The target was a helix-turn-helix domain-containing protein from Bacillus: MSYQEHVKTIQETLIYIEQYLKDDLPLQTLAKHAGYSRFHFHRMFKKVMKKSVVDYIRARRMTQAAKDLIHTDQRAIDIALQYRFGSQESFPRAFKKIYDMSPVRYRRLLKNVIDK

The starting binder was a 126-residue nanobody: EVQLVESGGGLVQPGGSLRLSCAASGFPFRYYFMYWVRQAPGKGLEWVATISPFGGRTYYVDSVKGRFTISRDNAKKSLYLQMNSLRAEDTAVYYCARSLFFTPFPGGGLYDFDYRGQGTLVTVSS

Predicted structure:
Amino acid sequence: MSYQEHVKTIQETLIYIEQYLKDDLPLQTLAKHAGYSRFHFHRMFKKVMKKSVVDYIRARRMTQAAKDLIHTDQRAIDIALQYRFGSQESFPRAFKKIYDMSPVRYRRLLKNVIDK
Amino acid sequence: EVQLVESGGGLVQPGGSLRLSCAASGFPFRYYFMYWVRQAPGKGLEWVATISPFGGRTYYVDSVKGRFTISRDNAKKSLYLQMNSLRAEDTAVYYCARSLFFTPFPGGGLYDFDYRGQGTLVTVSS
Repeated sequence: MSYQEHVKTIQETLIYIEQYLKDDLPLQTLAKHAGYSRFHFHRMFKKVMKKSVVDYIRARRMTQAAKDLIHTDQRAIDIALQYRFGSQESFPRAFKKIYDMSPVRYRRLLKNVIDK
Repeated sequence: EVQLVESGGGLVQPGGSLRLSCAASGFPFRYYFMYWVRQAPGKGLEWVATISPFGGRTYYVDSVKGRFTISRDNAKKSLYLQMNSLRAEDTAVYYCARSLFFTPFPGGGLYDFDYRGQGTLVTVSS
């Protein structure tokens, strides 16, 4: 399989990840979807994306959580649980590293901006 | 109306410098992640740099790290890209873009931009 075919396979995996961001996405499931062994999938994903699949999924979940913060009235803790934050670092700390403010402050500032 | 207008492109020799500007209007600029992306002739879009809304965090593609500097002035609603030590491979149309949300791995082709400008051409040639 050529490198370009591997790139296409990884891109299809990204579409799958987007559809199931709220679900458990273990490496075995993703590797099976891509038609790779776990080891080959991990290596190829990192080669193509320059990041591990775990880091990629965490980052995508953070982005979708930020969208839900400003588009819904769900409590920040419920959004965090839906996107499976809670095992490695708290959602507010991870959020602040990217957005430079807490999720509650982000919602307050941005909801006012988009509602006007 | 939302507008992003790039300027500052031109012809420059290898090793030279250029400073790109992007003038923003029609939206609350300070709340947006701002991006520079580029498109070389016959190629797809390539992410170049990202700056957080308040300017505290910057991110660069490896090929420009140490040579390019992204900055913003929220009072002037302006985004900048200082490009030093330019190379032939930096030849591209450069676009500024905005998003409320961080786009964590744009090298994979998934971009969450809701607006981008019309671009400014940078040509690096002897």

The site was mostly helical. In the starting model, binder Pro28 and Tyr31 in CDR1 lay against a patch formed by target Leu109, Leu110 and Val113, while binder Phe33 covered target Ile98 and Tyr99. CDR2 met the stretch from target Lys97 to Met101. CDR3 spread along the helix carrying target Tyr56, Arg60, Thr63, Lys67 and Ile70.

Residues are numbered sequentially along each chain, without an antibody numbering scheme. All structures and binding changes here were computed, and none was measured in the lab. Each variant was made from the current lead, initially the starting nanobody, and compared with it.

## Variant 1: position 103

Carrying T103D, the binder was predicted to attach about as firmly as before. Neither threonine nor aspartate made a lasting contact from this CDR3 position. Binder Phe105 picked up packing against target Met49, to no evident benefit, and the mutation was not kept.

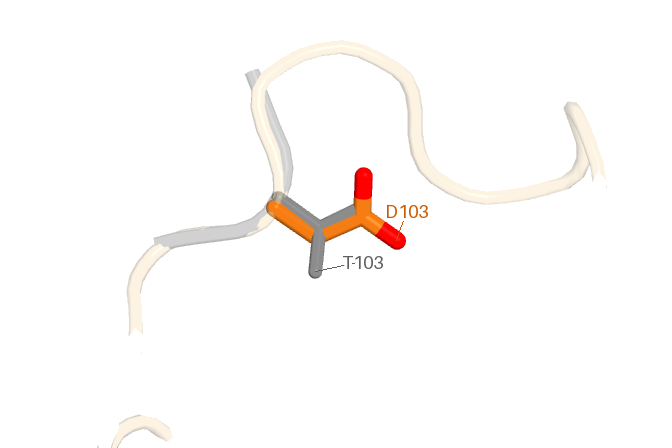
T103D is shown with the old side chain gray and the new one orange; target residues, blue in close-ups, are too distant to appear here. These views use one predicted model apiece and draw its polar contacts as dashes; the description keeps to bonds found in a majority of the models.

## Variant 2: three CDR3 positions

Predicted affinity was roughly maintained following T103G/P106L/L110I, so the current lead stayed. Binder position 103 remained free of the target. Binder Leu106 grazed target Tyr56, where proline had made no stable contact, and binder Ile110 kept the leucine's faint touch on Tyr56 while losing that on target Leu14.

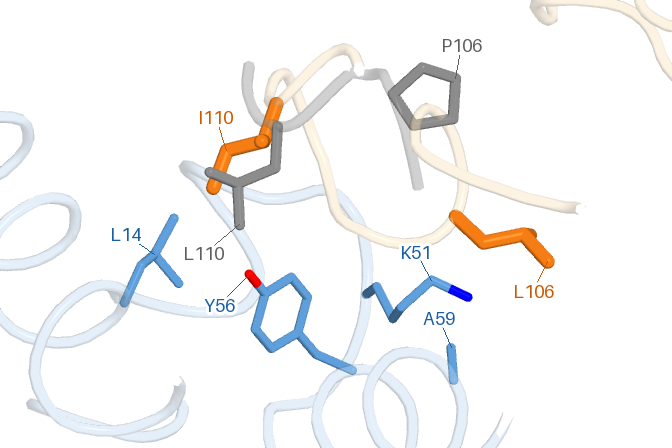
P106L and L110I are shown near target Leu14, Lys51, Tyr56 and Ala59, with the old binder superposed on the new pose.

## Variant 3: position 108

Taken alone, G108Q was expected to bind about as tightly as the current lead. The glycine had only brushed target Gln11, Leu14 and Met49, whereas glutamine settled against the last two. That extra packing apparently counted for little, and it was not carried forward.

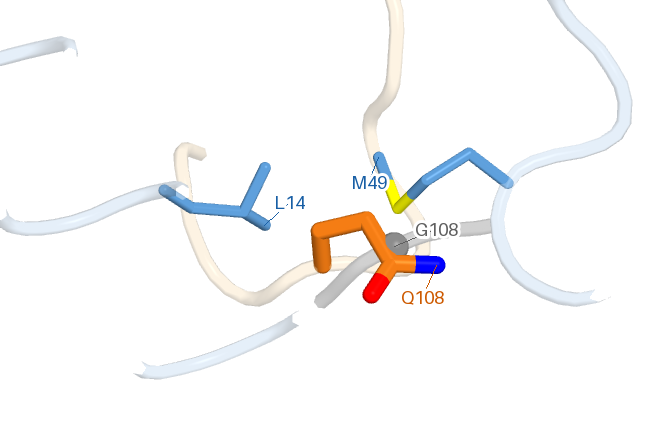
G108Q is shown beside target Leu14 and Met49.

## Variant 4: positions 57, 100 and 112

With R57Y/L100V/D112W, the binder was modelled as attaching less firmly. Two salt bridges disappeared, from binder Arg57 to target Asp100 and from binder Asp112 to target Lys67. Tyr57 still leaned on target Lys97 but lacked the arginine's hydrogen bond to its backbone, and Trp112 found no partner.

Binder Val100 stayed on target Leu110, adding packing with Ile114 and a backbone hydrogen bond to Tyr106. The lost charge pairs plausibly outweighed these gains, though no mutation was isolated.

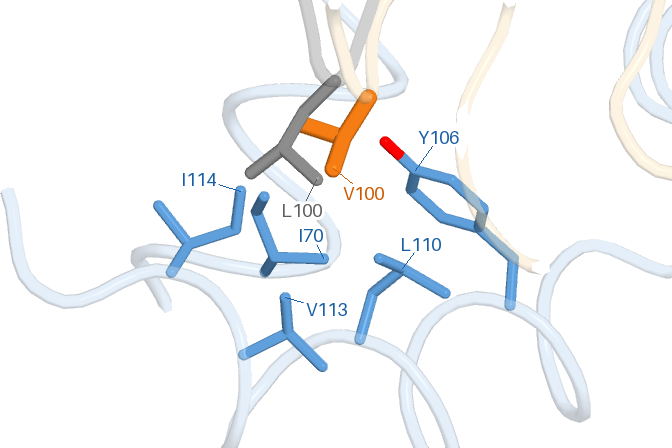
L100V is shown among target Ile70, Tyr106, Leu110, Val113 and Ile114.

## Variant 5: position 100

Computed affinity decreased following L100Y. The binder's leucine had rested on target Leu110. Tyrosine kept that contact, reached target Ile114 and hydrogen-bonded through its backbone to target Tyr106. The contacts therefore did not explain the decline, although a larger ring with a polar tip may have suited this aliphatic patch poorly.

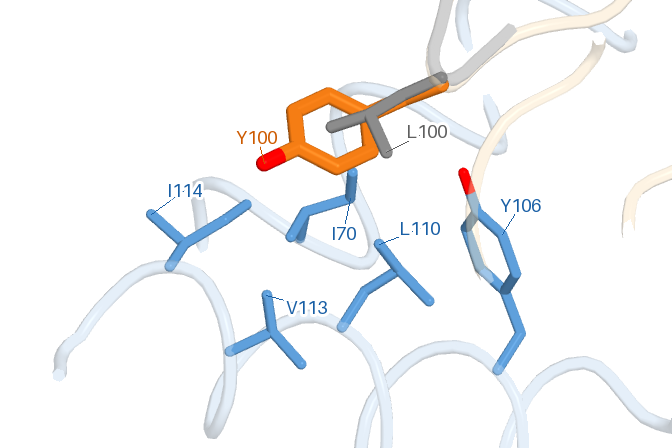
L100Y is shown with target Ile70, Tyr106, Leu110, Val113 and Ile114.

## Variant 6: positions 28, 107 and 111

The P28T/G107P/Y111S variant was predicted to bind about as tightly as the current lead and was set aside. Binder Thr28 gave up the proline's contact with target Val113, while the new Pro107 gained one with target Met49. The two may have cancelled, or both may have been minor. Binder position 111 had no steady contact either way.

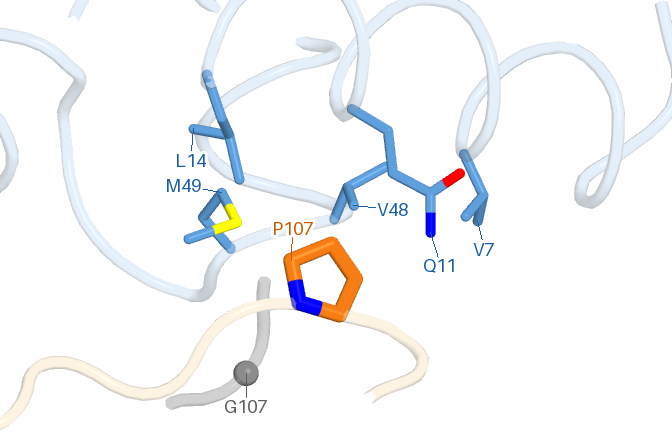
G107P is shown near target Gln11, Leu14, Val48 and Met49, with the old binder overlaid on the new pose.

## Variant 7: positions 54, 56 and 105

Carrying F54L/G56R/F105D, the binder was expected to hold on with much the same firmness, leaving the current lead in place. Binder Phe105 had covered target Lys51, Tyr56 and Ala59, whereas aspartate merely skimmed Met49 and Lys51. Binder Tyr31 also lost target Leu109, and binder Leu100 lost target Leu110.

In CDR2, position 54 moved from target Met101 to Asp100, and Arg56 turned a glancing contact with Asp100 into a salt bridge. Binder Asp112 gained another with target Arg60, so charge pairing may have offset the lost packing.

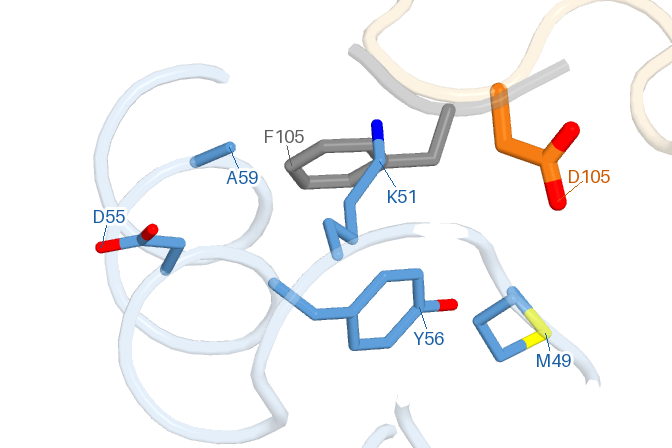
F105D is shown with target Met49, Lys51, Asp55, Tyr56 and Ala59.

## Variant 8: positions 52, 54 and 110

Modelled affinity fell following S52I/F54Y/L110T. Binder Ile52 pressed on target Asp100, which serine had hardly reached. Binder Tyr54 lost the phenylalanine's packing on target Met101 and only grazed Leu109, while binder Thr110 lost faint contacts with target Leu14 and Tyr56. Putting hydrocarbon against a carboxylate, with no new charge pair in return, was one possible cost.

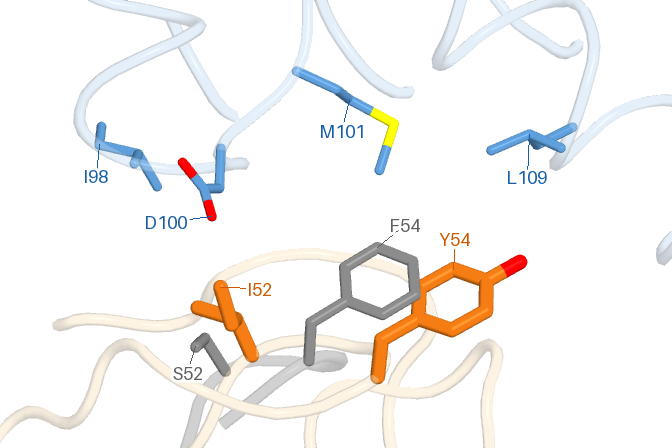
F54Y and S52I are shown near target Ile98, Asp100, Met101 and Leu109.

## Variant 9: positions 57, 102 and 112

The R57Y/F102M/D112G variant was predicted to bind less tightly. Binder Met102 preserved the phenylalanine's backbone hydrogen bonds to target Thr63 and Tyr99 and its packing on Ile98. Binder Tyr57 shifted from target Lys97 to Ile98, and the salt bridges to target Asp100 and Lys67 were again lost. The parallel with variant 4 suggested that at least one bridge mattered, though methionine may have contributed.

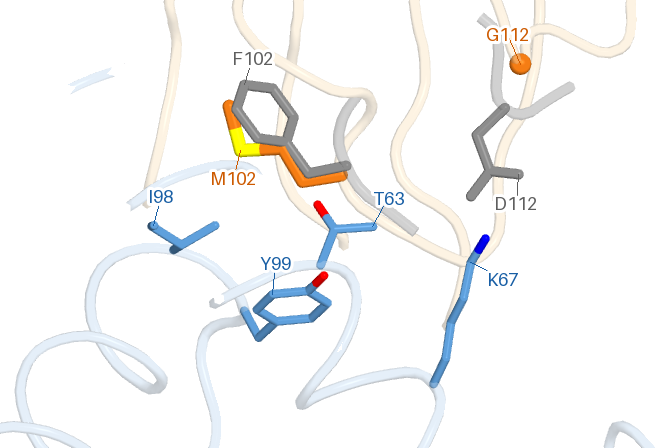
F102M and D112G are shown with target Thr63, Lys67, Ile98 and Tyr99.

## Variant 10: positions 52, 100 and 102

With S52T/L100F/F102S, the binder was computed to attach less firmly. Binder Thr52 gained a hydrogen bond to target Asp100, and binder Phe100 reached target Ile70 and Ile114 as well as Leu110. Ser102 kept its backbone hydrogen bonds but no longer covered target Ile98. Either that loss or the ring at binder position 100 could have been responsible.

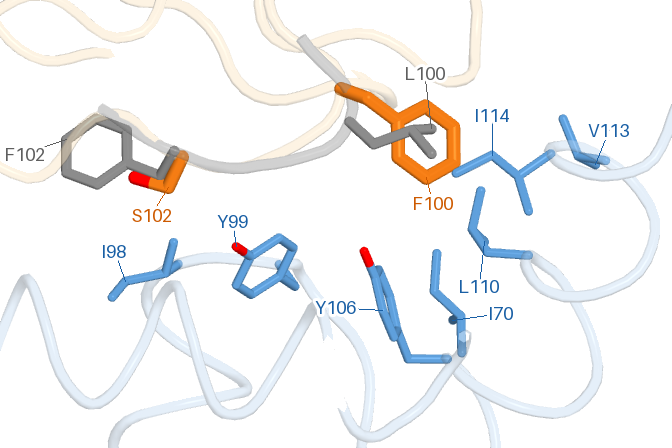
L100F and F102S are shown among target Ile70, Ile98, Tyr99, Tyr106, Leu110 and Ile114.

## Variant 11: positions 54, 100 and 101

Predicted affinity dropped sharply following F54I/L100F/F101M. The binder could not be placed reliably, so its new contacts were unknown. Previously, binder Phe54 had met target Met101, binder Leu100 had met target Leu110, and binder Phe101 had lain across target Thr63, Ala66, Lys67 and Ile70. All three replacements were hydrophobic, suggesting that shape mattered too.

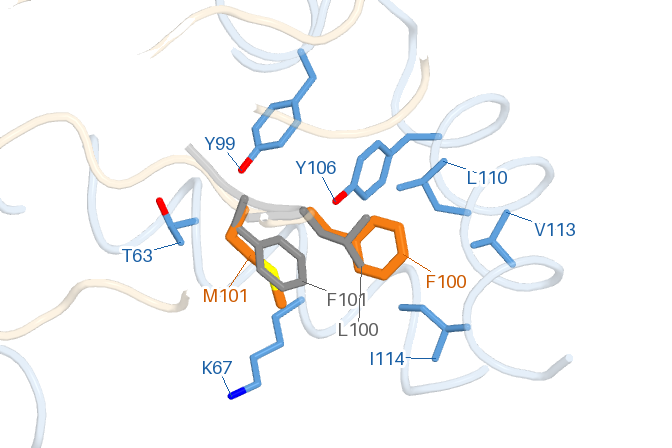
F101M and L100F are shown with target Thr63, Lys67, Tyr99, Tyr106 and Leu110.

## Variant 12: positions 28, 33 and 102

The P28I/F33L/F102V variant was expected to bind far less tightly, and it too gave no trustworthy pose. In the current lead, binder Pro28 touched target Val113, while binder Phe33 and Phe102 converged on target Ile98 and Tyr99. Replacing both rings with smaller side chains may have undermined that shared patch.

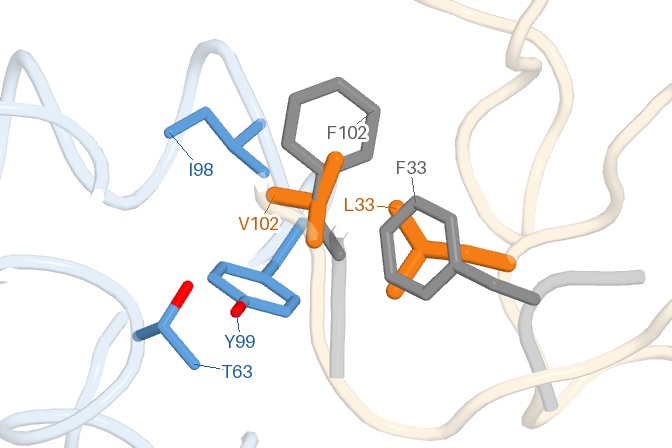
F102V and F33L are shown beside target Thr63, Ile98 and Tyr99.

## Variant 13: position 106

Carrying P106L alone, the binder was predicted to attach more firmly, and it became the current lead. Where proline had made no lasting contact, leucine lay against target Lys51, although binder Tyr31 lost target Leu109. Leucine can pack along the hydrocarbon stem of a lysine, and removing proline may also have relaxed the loop. In variant 2 the same mutation had brought neither this packing nor a gain, so its effect seemed to depend on its neighbours.

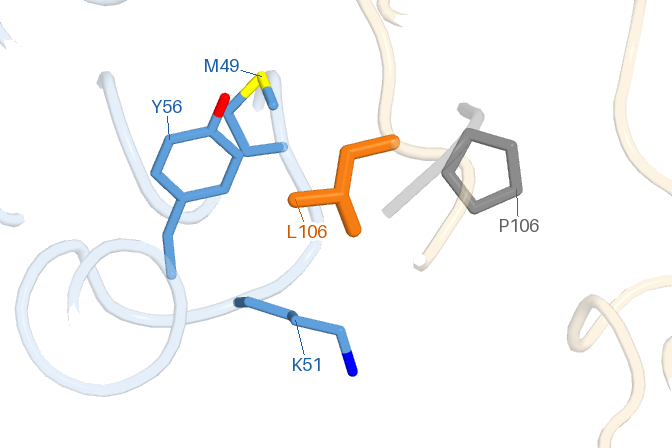
P106L is shown with target Met49, Lys51 and Tyr56.

## Variant 14: position 102

Relative to the new lead, computed affinity decreased following F102L. Leucine retained the backbone hydrogen bonds to target Thr63 and Tyr99 and still touched Ile98, so no missing partner explained the result. As a single mutation, it showed a preference for phenylalanine, perhaps because the broad ring fitted that surface more closely.

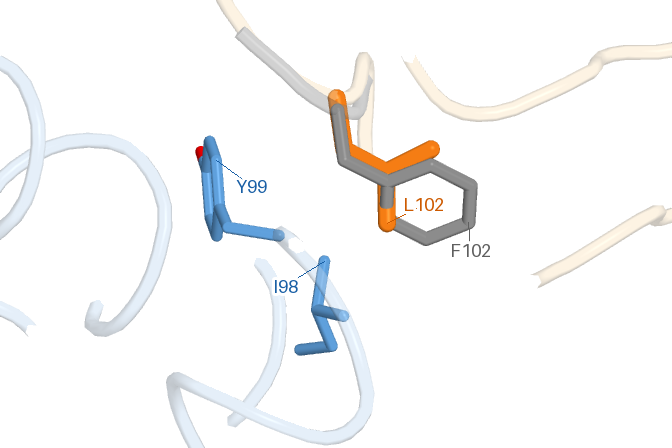
F102L is shown beside target Ile98 and Tyr99.

## Variant 15: positions 101, 104 and 108

The F101E/P104Y/G108Y variant was modelled as binding much less tightly. Binder Glu101 kept target Lys67 but lost the ring's contacts with Ala66 and Ile70. Binder Tyr104, replacing a proline unengaged in this lead, hydrogen-bonded to target Lys51 and packed against it and Ala59. Position 108 still only brushed target Gln11. A carboxylate facing a largely nonpolar patch was the likeliest culprit, though it was not tested separately.

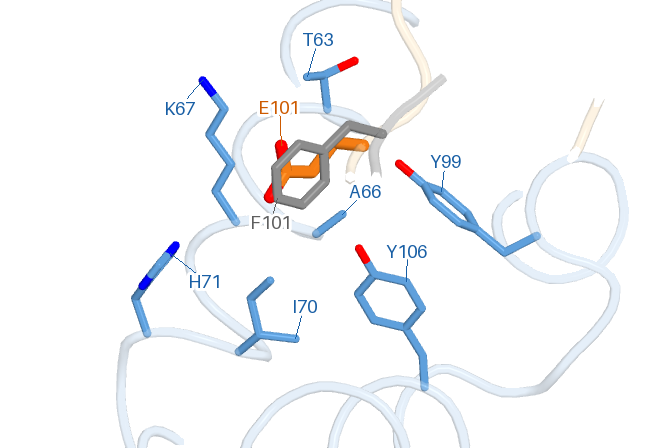
F101E is shown among target Thr63, Ala66, Lys67, Ile70 and His71.

## Variant 16: positions 55, 103 and 110

With G55R/T103D/L110R, the binder was expected to attach more firmly, and all three mutations joined P106L in the current lead. Binder Arg55, replacing an unengaged glycine, made a salt bridge and a backbone hydrogen bond to target Asp100. Binder Asp103 paired with target Arg60, which threonine had only grazed, and rested on Ala59. Binder position 110 moved from target Leu14 to Arg60, bringing two positive charges close.

Elsewhere, binder Tyr31 and Phe54 gained packing around target Leu109, while binder Phe102 let go of target Thr63 and Ile98. The new salt bridges may have driven the gain, but T103D alone had been neutral in the starting design, so credit belonged to the combination.

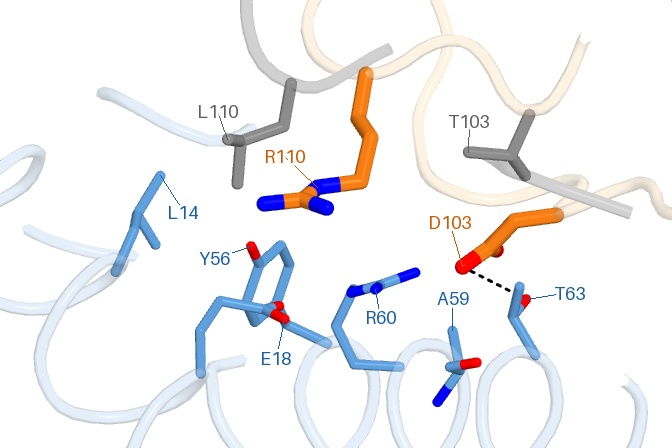
L110R and T103D are shown with target Leu14, Glu18, Tyr56, Ala59, Arg60 and Thr63.

## Variant 17: position 104

Predicted affinity increased following P104R, which was carried into the current lead. The local contacts did not explain this, since proline had been resting on target Ile98 and arginine sat near the like-charged target Lys51. However, binder Phe102 recovered its hydrogen bond to target Thr63 and its packing on Ile98, and binder Phe101 reached target His71. Removing proline may have let CDR3 reseat, at the price of contacts from binder Asp103 to target Ala59 and binder Leu106 to target Tyr56.

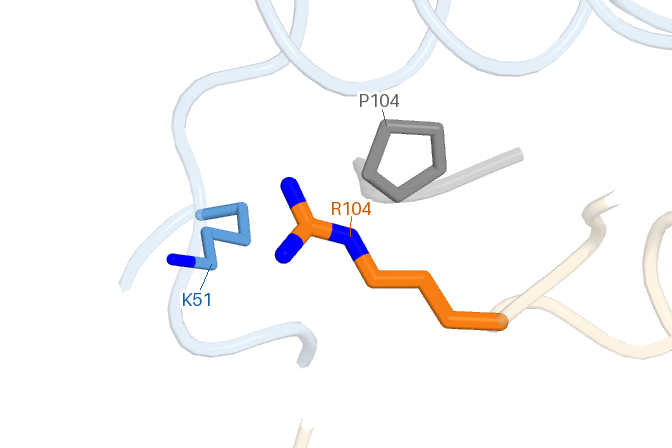
P104R is shown near target Lys51, with the old binder superposed on the new pose.

## Variant 18: positions 32, 33 and 104

The Y32F/F33Y/R104K variant was predicted to bind far less tightly and was not kept. Binder Phe32 lost a faint touch on target Val113, and Lys104 had no stable contact. Binder Tyr33 stayed on target Tyr99 but traded packing on Ile98 for a hydrogen bond to its backbone. Binder Phe54, Arg55 and Phe101 each lost an interaction too. The added hydroxyl may have shifted the whole interface, although its effect was not isolated.

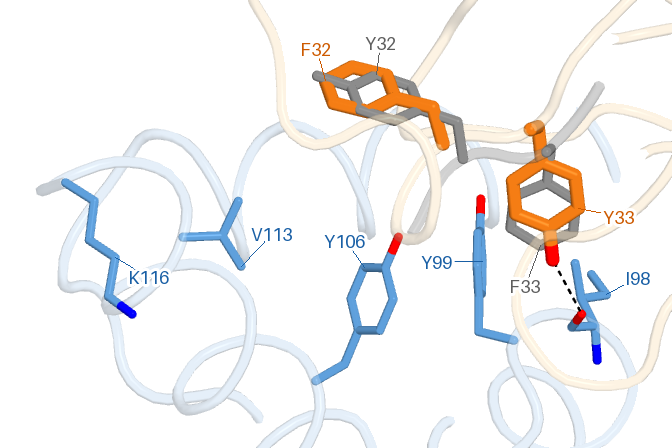
F33Y and Y32F are shown with target Ile98, Tyr99, Tyr106, Val113 and Lys116.

## The resulting binder

The best design was variant 17, carrying G55R/T103D/P104R/P106L/L110R. Its interface was modelled with confidence, and its predicted binding was far better than at the start.

Its sequence was: EVQLVESGGGLVQPGGSLRLSCAASGFPFRYYFMYWVRQAPGKGLEWVATISPFRGRTYYVDSVKGRFTISRDNAKKSLYLQMNSLRAEDTAVYYCARSLFFDRFLGGGRYDFDYRGQGTLVTVSS

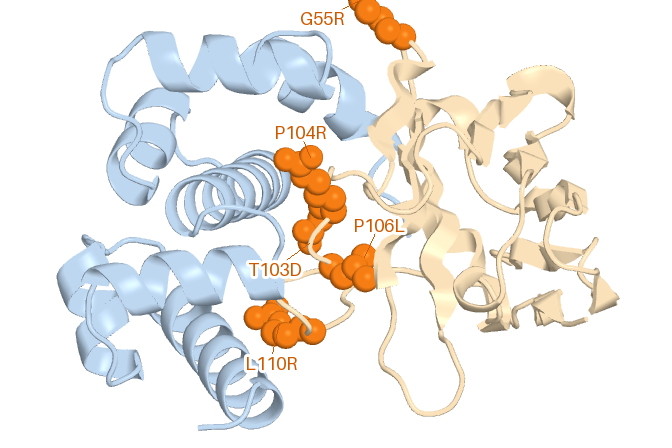
The final complex is shown with the target pale blue, the binder pale orange and the side chains that differ from the start as orange spheres.

The predictions favored a hydrophobic centre of closely fitted side chains: binder Phe33 and Phe102 at target Ile98 and Tyr99, binder Phe101 on target Ala66, Lys67, Ile70 and His71, and binder Leu100 on target Leu110 and Ile114. Single mutations supported leucine at 100 and phenylalanine at 102, while the evidence for 33 and 101 came from combinations. Binder Tyr31 and Phe54 extended this surface around target Leu109.

Around that centre, they favored complementary charges, with binder Arg55 and Arg57 at target Asp100, binder Asp103 at target Arg60, and binder Asp112 at target Lys67. They also preferred leucine at binder position 106 and arginine at 104 to the original prolines, at least in the loops where each was tried alone.

The changes to avoid, by these predictions, were smaller or polar replacements for the central phenylalanines, a ring at binder position 100, and removal of the Arg57 and Asp112 salt bridges together. Extra packing near target Met49 brought no predicted benefit.